# Fitting a minibinder to an Entamoeba Ard1 subunit

How can a small helical protein cover exposed aromatic and aliphatic side chains while satisfying the hydroxyls, backbone groups and acids among them? That is the problem at this site on the target, the putative Ard1 subunit of an Entamoeba N-terminal acetyltransferase complex.

Target sequence: MFTIRKATPADLPAIQNVNLTNLPENYNLQLYYYHLILYPTSFVAVTPDNKIVGYCLTKIEDDDPHPVVTGQVTSISVLRTYRRLGIATKLIRAAENSMIEIFGARAMMLQVRVSNKPALHLYEKTIGFTVTKVSKHYYLDGEDALILTHNFTSDTLINKDCSSVVVDEWKKVMQEQETKQKEQPTTTN

Starting 66-residue binder: MRAAYRRQLLYQLRALAEVFAGFPEGPEIKREIERVLAADLSVEELRREVRRFLRRLDEAMEERQQ

Predicted structure:
Amino acid sequence: MFTIRKATPADLPAIQNVNLTNLPENYNLQLYYYHLILYPTSFVAVTPDNKIVGYCLTKIEDDDPHPVVTGQVTSISVLRTYRRLGIATKLIRAAENSMIEIFGARAMMLQVRVSNKPALHLYEKTIGFTVTKVSKHYYLDGEDALILTHNFTSDTLINKDCSSVVVDEWKKVMQEQETKQKEQPTTTN
Amino acid sequence: MRAAYRRQLLYQLRALAEVFAGFPEGPEIKREIERVLAADLSVEELRREVRRFLRRLDEAMEERQQ
């Protein structure tokens, strides 16, 4: 039905087509070309007729200190007609395995809009990410991000630290969003 | 933990040398990276060098957008 394989620079036009919102603004496709060489830990989902129906772009998270080598999912999307087939889960797991193999990573992290409940369900319930921080006004429209982390070890460094504080912050942000009469755009991945 | 971190940084430096090979200034930048790889730098020094080369790549890409 589909195959998960490493992304190559030749895939970039098709990756852009899957998620035009996230690539056009930062977009210099040539920069993403070099990004794939720098971090050979990105993956695509491909049909038997070579159609790219999903992708996961990743890099090493190096803006903040971490106790372990930590990967970051920078962008992930699956074409609407191919959703709910477990493609996003398989993409993330392939990227995590590659991060372990190539970089010795022990964790993967990502940001997600507080309003993106389907993505939160996938990351928390299906894959095992936990919320570790709230980043205020992370997105250009002012929405907060939840910072989610998946520790590959049996000991999670942050489970107790995030349960109460992050839940309270998250509830506050959700209440603010509901009172503002939200738009109906495709603003998240 | 420091050994895995050093491995990551060394990988990034080698990958940067490959990336810069596609630029006109690439041979000189590759030689700079090779000197960094040959020096017995600390993890903190290696991280600073990786970030420096990443910034140079960003700048080179911005110049090419004109």

Every structure and binding outcome here is computed, not measured. Each variant is built on the template, the best design so far, and compared with it. Target residues are labelled as such; all others belong to the binder, which initially engages mainly through helices 1 and 3.

## 1. Ala4Leu/Leu54Asp

Ala4 in helix 1 grazes target Val69, Phe103 and Gly104; Leu54 in helix 3 grazes target Leu38, Tyr39 and Asp62. Carrying Ala4Leu/Leu54Asp, the modelled complex appears less stable than the template's. No reliable pose emerges. A carboxylate near target Leu38 and Asp62 may be unfavorable, but either change could be responsible.

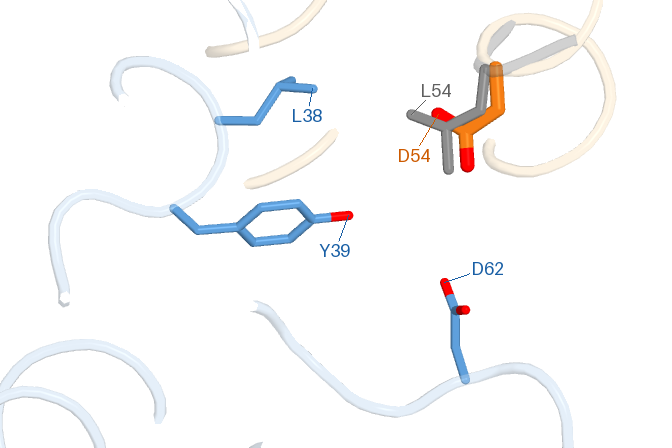
Leu54Asp overlaid on the template's pose, with the old side chain gray, the new one orange, and target Leu38, Tyr39 and Asp62 blue. In every panel, a dashed line is a polar contact in that particular model; the description keeps to bonds found in a majority of the models.

## 2. Leu16Tyr/Arg51Lys

Leu16 in helix 1 rests against target Leu38. Arg51 in helix 3 hydrogen-bonds to the target's Asp62 backbone and pairs with its Asp63. Predicted binding under Leu16Tyr/Arg51Lys is impaired. The binder's placement is uncertain; tyrosine may be too bulky, or lysine may fail to reproduce arginine's bonding geometry.

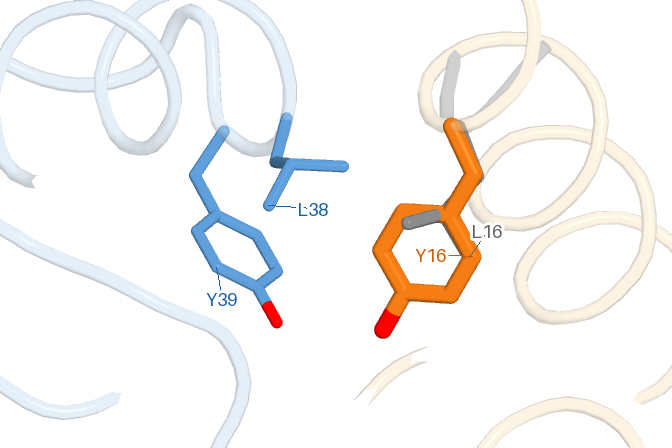
Leu16Tyr overlaid on the template's pose, beside target Leu38 and Tyr39.

## 3. Val19Ile/Gly22Glu

In helix 1, Val19 contacts target Tyr34, Ile37 and Leu38, while Gly22 has no consistent partner. For the Val19Ile/Gly22Glu variant, we'd expect stronger binding than the template's. Ile19 keeps the same neighbors, and Glu22 hydrogen-bonds to target Tyr34. Leu54 settles against target Leu38, while Gln12 loses its packing with target Tyr39. The extra nonpolar bulk, the new bond or both may help. Both changes are carried forward.

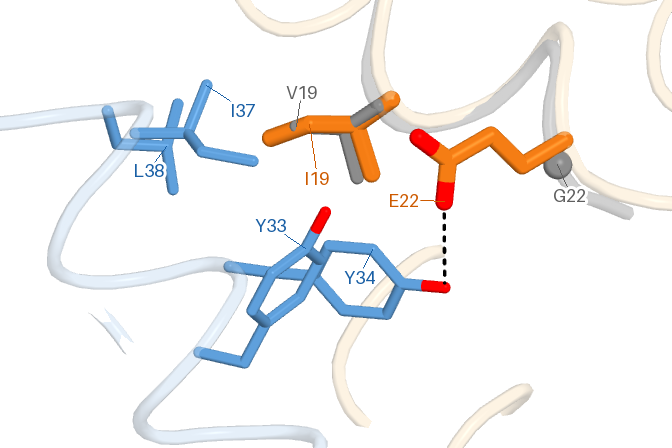
Val19Ile/Gly22Glu near target Tyr33, Tyr34, Ile37 and Leu38, with the old binder overlaid on the new pose.

## 4. Arg14Gly

Arg14 in helix 1 makes no lasting contact with the target. Binding after Arg14Gly is predicted to be weaker. No dependable pose is found, and contacts do not explain the loss; a flexible glycine here may destabilize the helix.

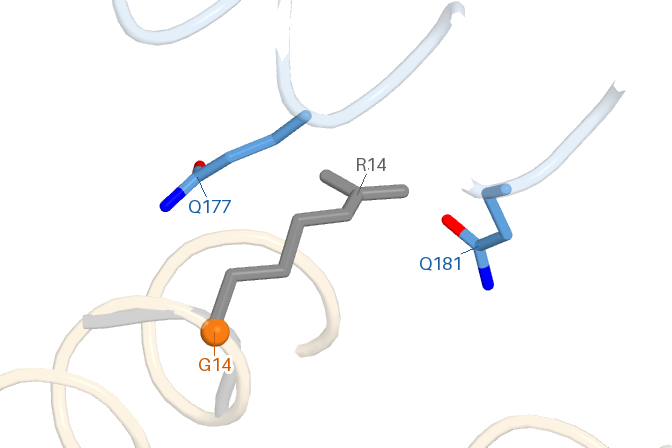
Arg14Gly overlaid on the template's pose, near target Gln177 and Gln181.

## 5. Gln8Gly

Gln8 in helix 1 lies against target Ile60, Val69 and Phe103. When Gln8Gly is introduced into the template, predicted binding is greatly improved. The binder shifts, with Gly8 just brushing target Ile102 and Phe103. Tyr11 and Gln12 gain hydrogen bonds to the backbones of target Ile37 and Leu38, respectively, and Gln12 meets target Phe103. Tyr5 gives up its bonds to the backbones of target His66 and Val68. Removing the side chain probably lets the helix seat more snugly. This variant becomes the template.

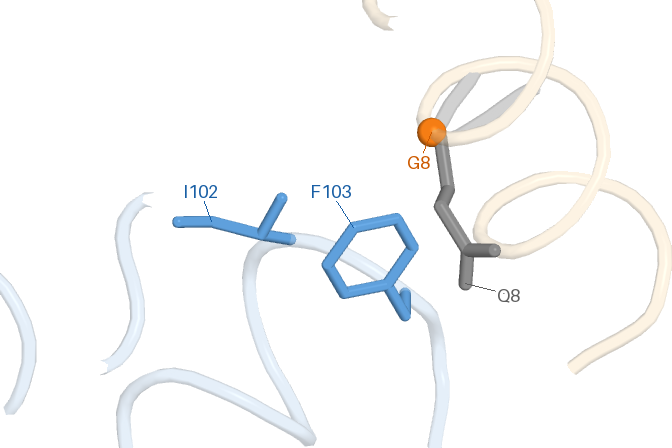
Gln8Gly beside target Ile102 and Phe103, with the old binder overlaid on the new pose.

## 6. Tyr5Phe/Arg51Met

Tyr5 in helix 1 contacts target Val69. Arg51 forms salt bridges with target Asp62 and Asp63 and bonds to the former's backbone. The expected effect of Tyr5Phe/Arg51Met on affinity is strongly detrimental. The binder cannot be placed reliably. Losing the positive charge beside two acids is a plausible cause, though the missing tyrosine hydroxyl may also matter.

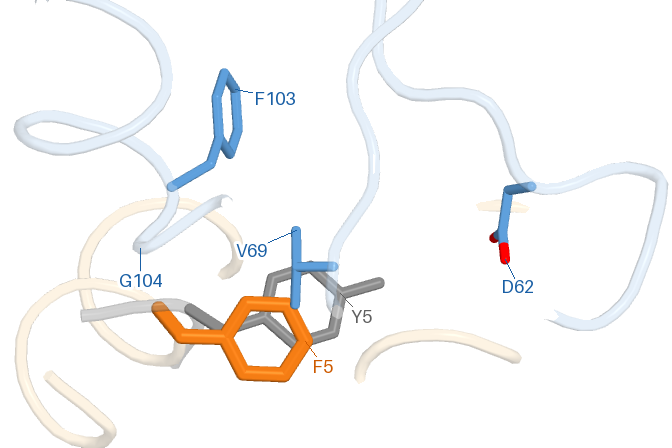
Tyr5Phe overlaid on the template's pose, near target Asp62, Val69, Phe103 and Gly104.

## 7. Ala4Pro

Ala4 lightly touches target Ile102, Phe103 and Gly104. With Ala4Pro, the computed complex appears less stable than the template's. Pro4 only skims target Ile100 through Gly104, the pose shifts, and Arg51 loses its salt bridge to target Asp63. The cost may come from that repositioning.

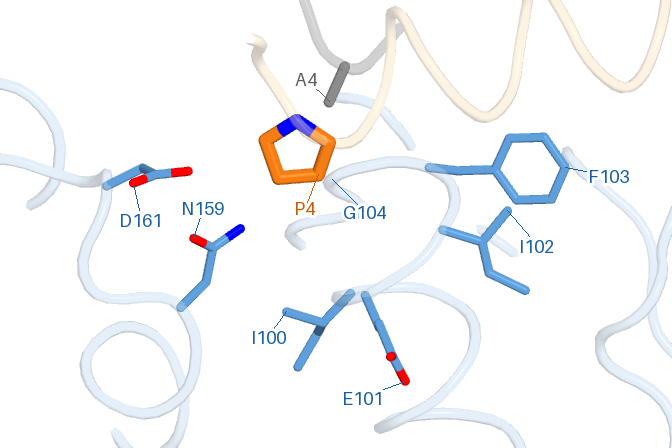
Ala4Pro alongside target Ile100 through Gly104.

## 8. Gln12Glu/Met61Ile

Gln12 in helix 1 bonds to the target's Leu38 backbone and contacts its Phe103. Met61 in helix 3 covers target Gln30, Leu31 and Tyr34. Modelled binding under Gln12Glu/Met61Ile is severely impaired. In a shifted pose, Glu12 bonds to target Tyr39 instead, and Ile61 misses target Gln30. Salt bridges from Arg47 to target Asp62 and from Arg51 to target Asp63 disappear. Glutamate cannot donate a hydrogen bond to a backbone carbonyl, which may contribute, but neither change is tested alone.

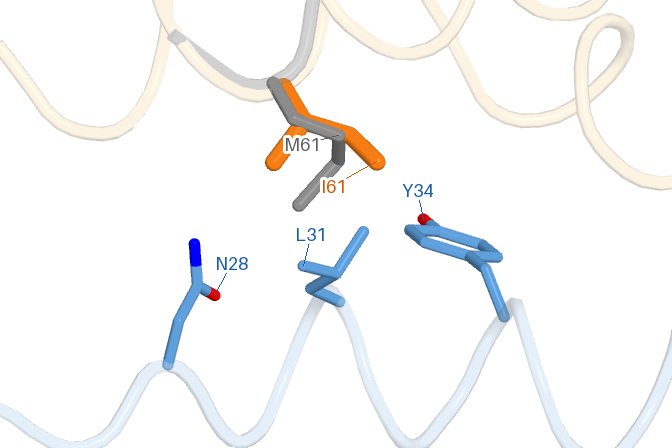
Met61Ile near target Asn28, Leu31 and Tyr34, with the old binder overlaid on the new pose.

## 9. Gly8Ser

Gly8 makes glancing contact with target Ile102 and Phe103. For the Gly8Ser variant, we'd expect much weaker binding than the template's. Ser8 meets target Val69, the binder moves, and Tyr11 and Gln12 lose their bonds to the target backbone, although they gain other packing. Even a small side chain seems to unseat the helix.

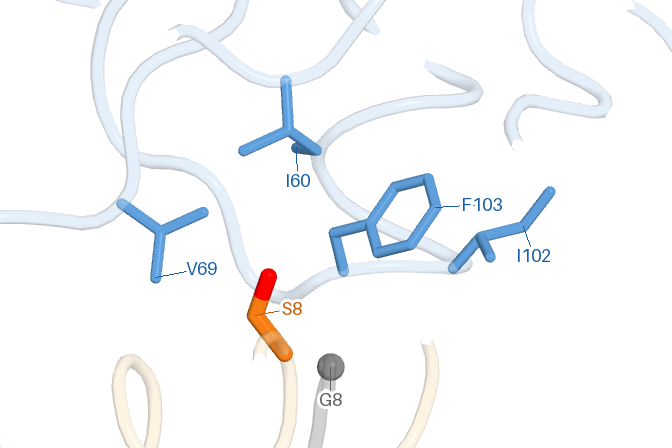
Gly8Ser among target Ile60, Val69, Ile102 and Phe103.

## 10. Leu54His/Gln65Val

Leu54 leans on target Leu38, and Gln65 in the terminal loop grazes target Asn28. Computed binding after Leu54His/Gln65Val is weaker. His54 contacts target Leu38 and Tyr39, while Val65 finds no stable partner. As with the earlier aspartate, a polar group may suit position 54 poorly, though both came paired with another change.

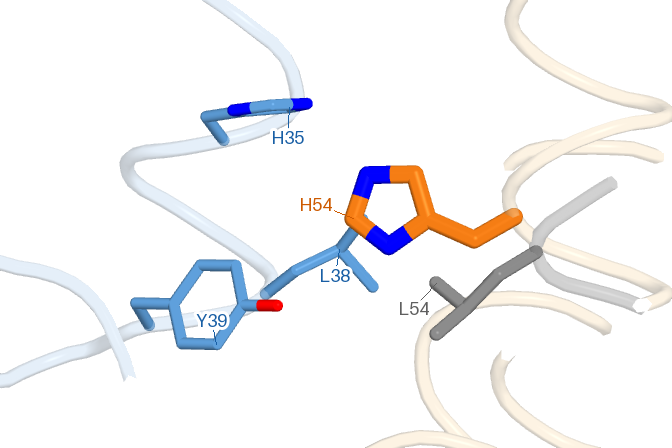
Leu54His beside target His35, Leu38 and Tyr39.

## 11. Tyr5Leu/Phe23Tyr

Tyr5 rests on target Val69, and Phe23, in the loop after helix 1, on target Tyr34. When Tyr5Leu/Phe23Tyr enters the template, predicted binding is improved. Leu5 contacts target Val69 and Phe103, and Tyr23 hydrogen-bonds to target Tyr34. The pose shifts, bringing Tyr11 against target Trp170, Met174 and Gln177, while Arg51 loses its links to the target's Asp62 backbone and Asp63. Broader packing and the new hydroxyl bond probably outweigh those losses. The pair is carried forward.

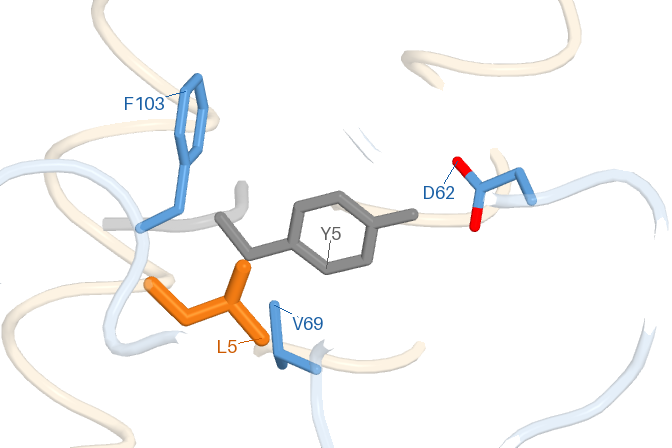
Tyr5Leu near target Asp62, Val69 and Phe103.

## 12. Ala4Pro

Ala4 now skims target Ile100 through Gly104. Essentially no effect on affinity is expected from Ala4Pro. Pro4 sits against target Gly104, while Arg14 loses a hydrogen bond it now makes to target Gln181 in the template. The salt bridge that proline disrupted before is already absent, which may explain the different result. The template keeps alanine.

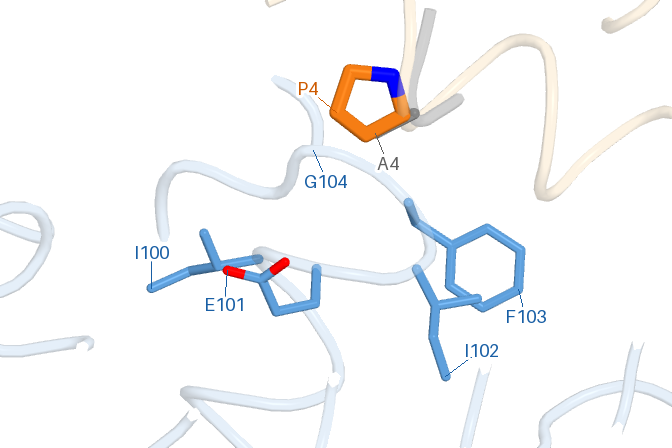
Ala4Pro beside target Ile100, Glu101, Ile102, Phe103 and Gly104.

## 13. Gly8Arg/Gln65Met

Gly8 now shares a backbone-to-backbone hydrogen bond with target Ile102, and Gln65 contacts target Tyr27. Carrying Gly8Arg/Gln65Met, the modelled complex appears far less stable than the template's. No trustworthy pose results. Arginine probably cannot fit where the backbones approach so closely, although Met65 may share the blame.

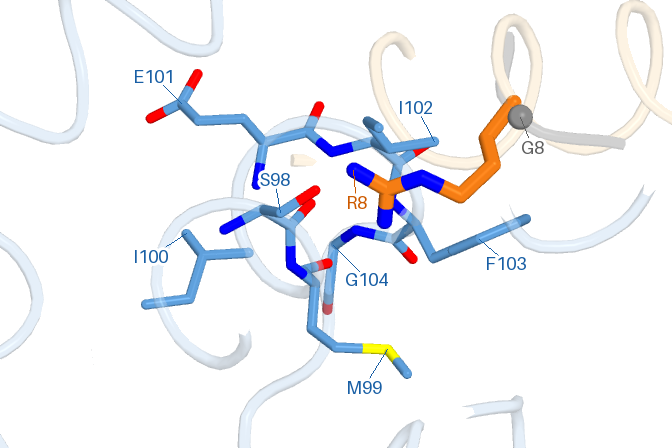
Gly8Arg overlaid on the template's pose, alongside target Ser98 through Gly104.

## 14. Arg14Tyr

Arg14 lies along target Gln177 and hydrogen-bonds to target Gln181. Predicted binding under Arg14Tyr is roughly preserved. Tyr14 contacts target Val173, Met174 and Gln177, while Tyr11 trades packing with target Gln177 for target Ile37. Nonpolar contact seems to compensate for the lost bond. The template retains arginine.

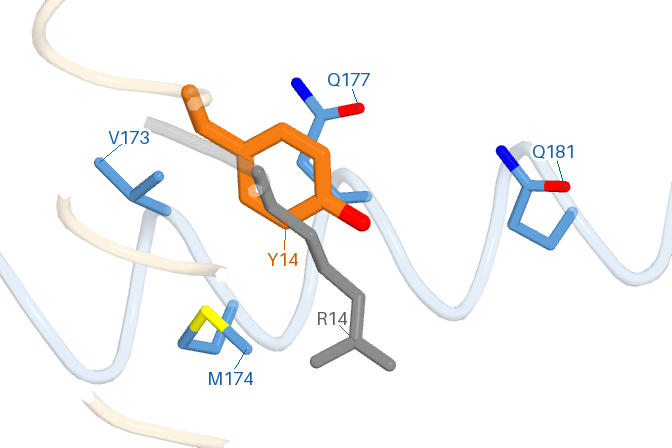
Arg14Tyr near target Val173, Met174, Gln177 and Gln181.

## 15. Arg47Ala/Leu57Phe

In helix 3, Arg47 forms a salt bridge with target Asp62, and Leu57 contacts target Tyr34. For Arg47Ala/Leu57Phe, we'd expect binding far weaker than the template's. Ala47 loses touch with the target, while Phe57 reaches target Tyr34 and Leu38. The binder shifts, parting Tyr11 from target Met174 and Gln177, and Arg14 from target Gln181. The missing charge, a ring acting as a wedge, or both could account for this.

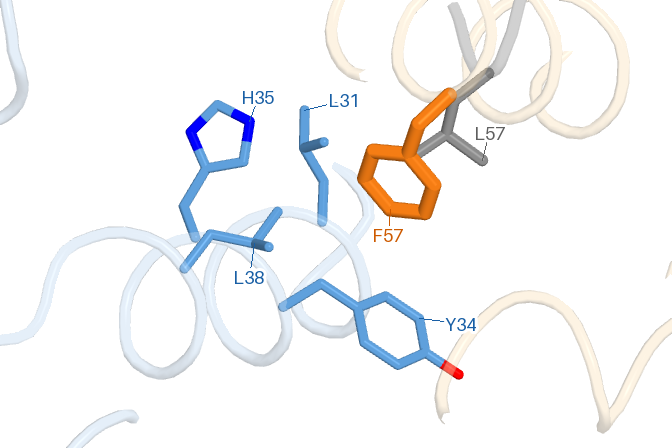
Leu57Phe among target Leu31, Tyr34, His35 and Leu38.

## 16. Gly8Met/Glu62Met

Gly8 bonds to the backbone of target Ile102, and Glu62 in helix 3 brushes target Tyr27. Binding after Gly8Met/Glu62Met is predicted to be much weaker. Met8 contacts target Phe103 but lacks the backbone bond, and Met62 still only grazes target Tyr27. Arg51 regains its bond to the target's Asp62 backbone, but Arg47 loses its salt bridge and Arg14 its hydrogen bond. Crowding at position 8 is the likeliest cause, given serine's effect alone.

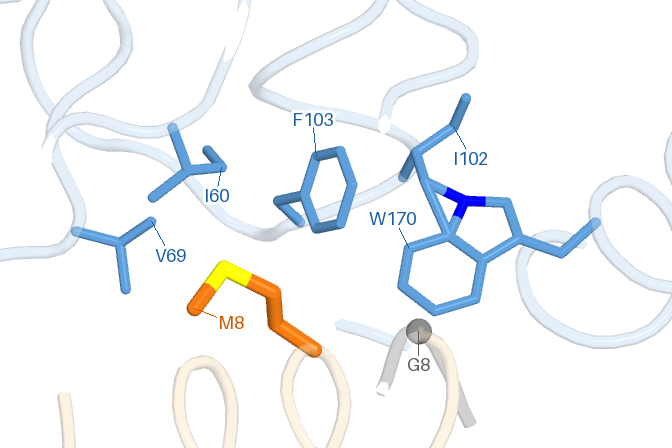
Gly8Met among target Ile60, Val69, Ile102, Phe103 and Trp170.

## What the predictions favor

The best design carries Tyr5Leu/Gln8Gly/Val19Ile/Gly22Glu/Phe23Tyr. It is predicted to bind far better than the start, with a confidently modelled interface.

Final sequence: MRAALRRGLLYQLRALAEIFAEYPEGPEIKREIERVLAADLSVEELRREVRRFLRRLDEAMEERQQ

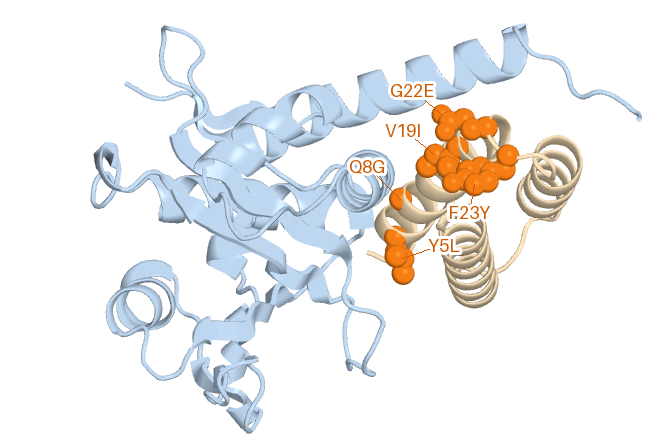
The whole final complex, with the target pale blue, the binder pale orange and the side chains that differ from the start as orange spheres.

The clearest preference is for glycine at binder position 8, which appears to let helix 1 approach target Ile102 and Phe103. Nearby, Tyr11 and Gln12 supply hydrogen-bond donors to the backbone of target Ile37 and Leu38, and Tyr11 also covers target Pro40, Trp170 and Met174.

The favored design places aliphatic side chains on the nonpolar patches: Leu5 against target Val69 and Phe103, and Leu16, Ile19, Leu54, Leu57 and Met61 along target Leu31, Tyr34 and Leu38. Glu22 and Tyr23 offer hydrogen bonds to target Tyr34, while Arg47 and Arg51 complement target Asp62. These preferences are less certain because they rest on paired changes. Position 14 accepts arginine or tyrosine, and tolerance of proline at 4 depends on the template.

The predictions argue against a side chain at position 8 and against glycine at 14. More tentatively, they disfavor an acid at 12, polar groups at 54, aromatic rings at 16 or 57, and replacing the arginines at 47 and 51.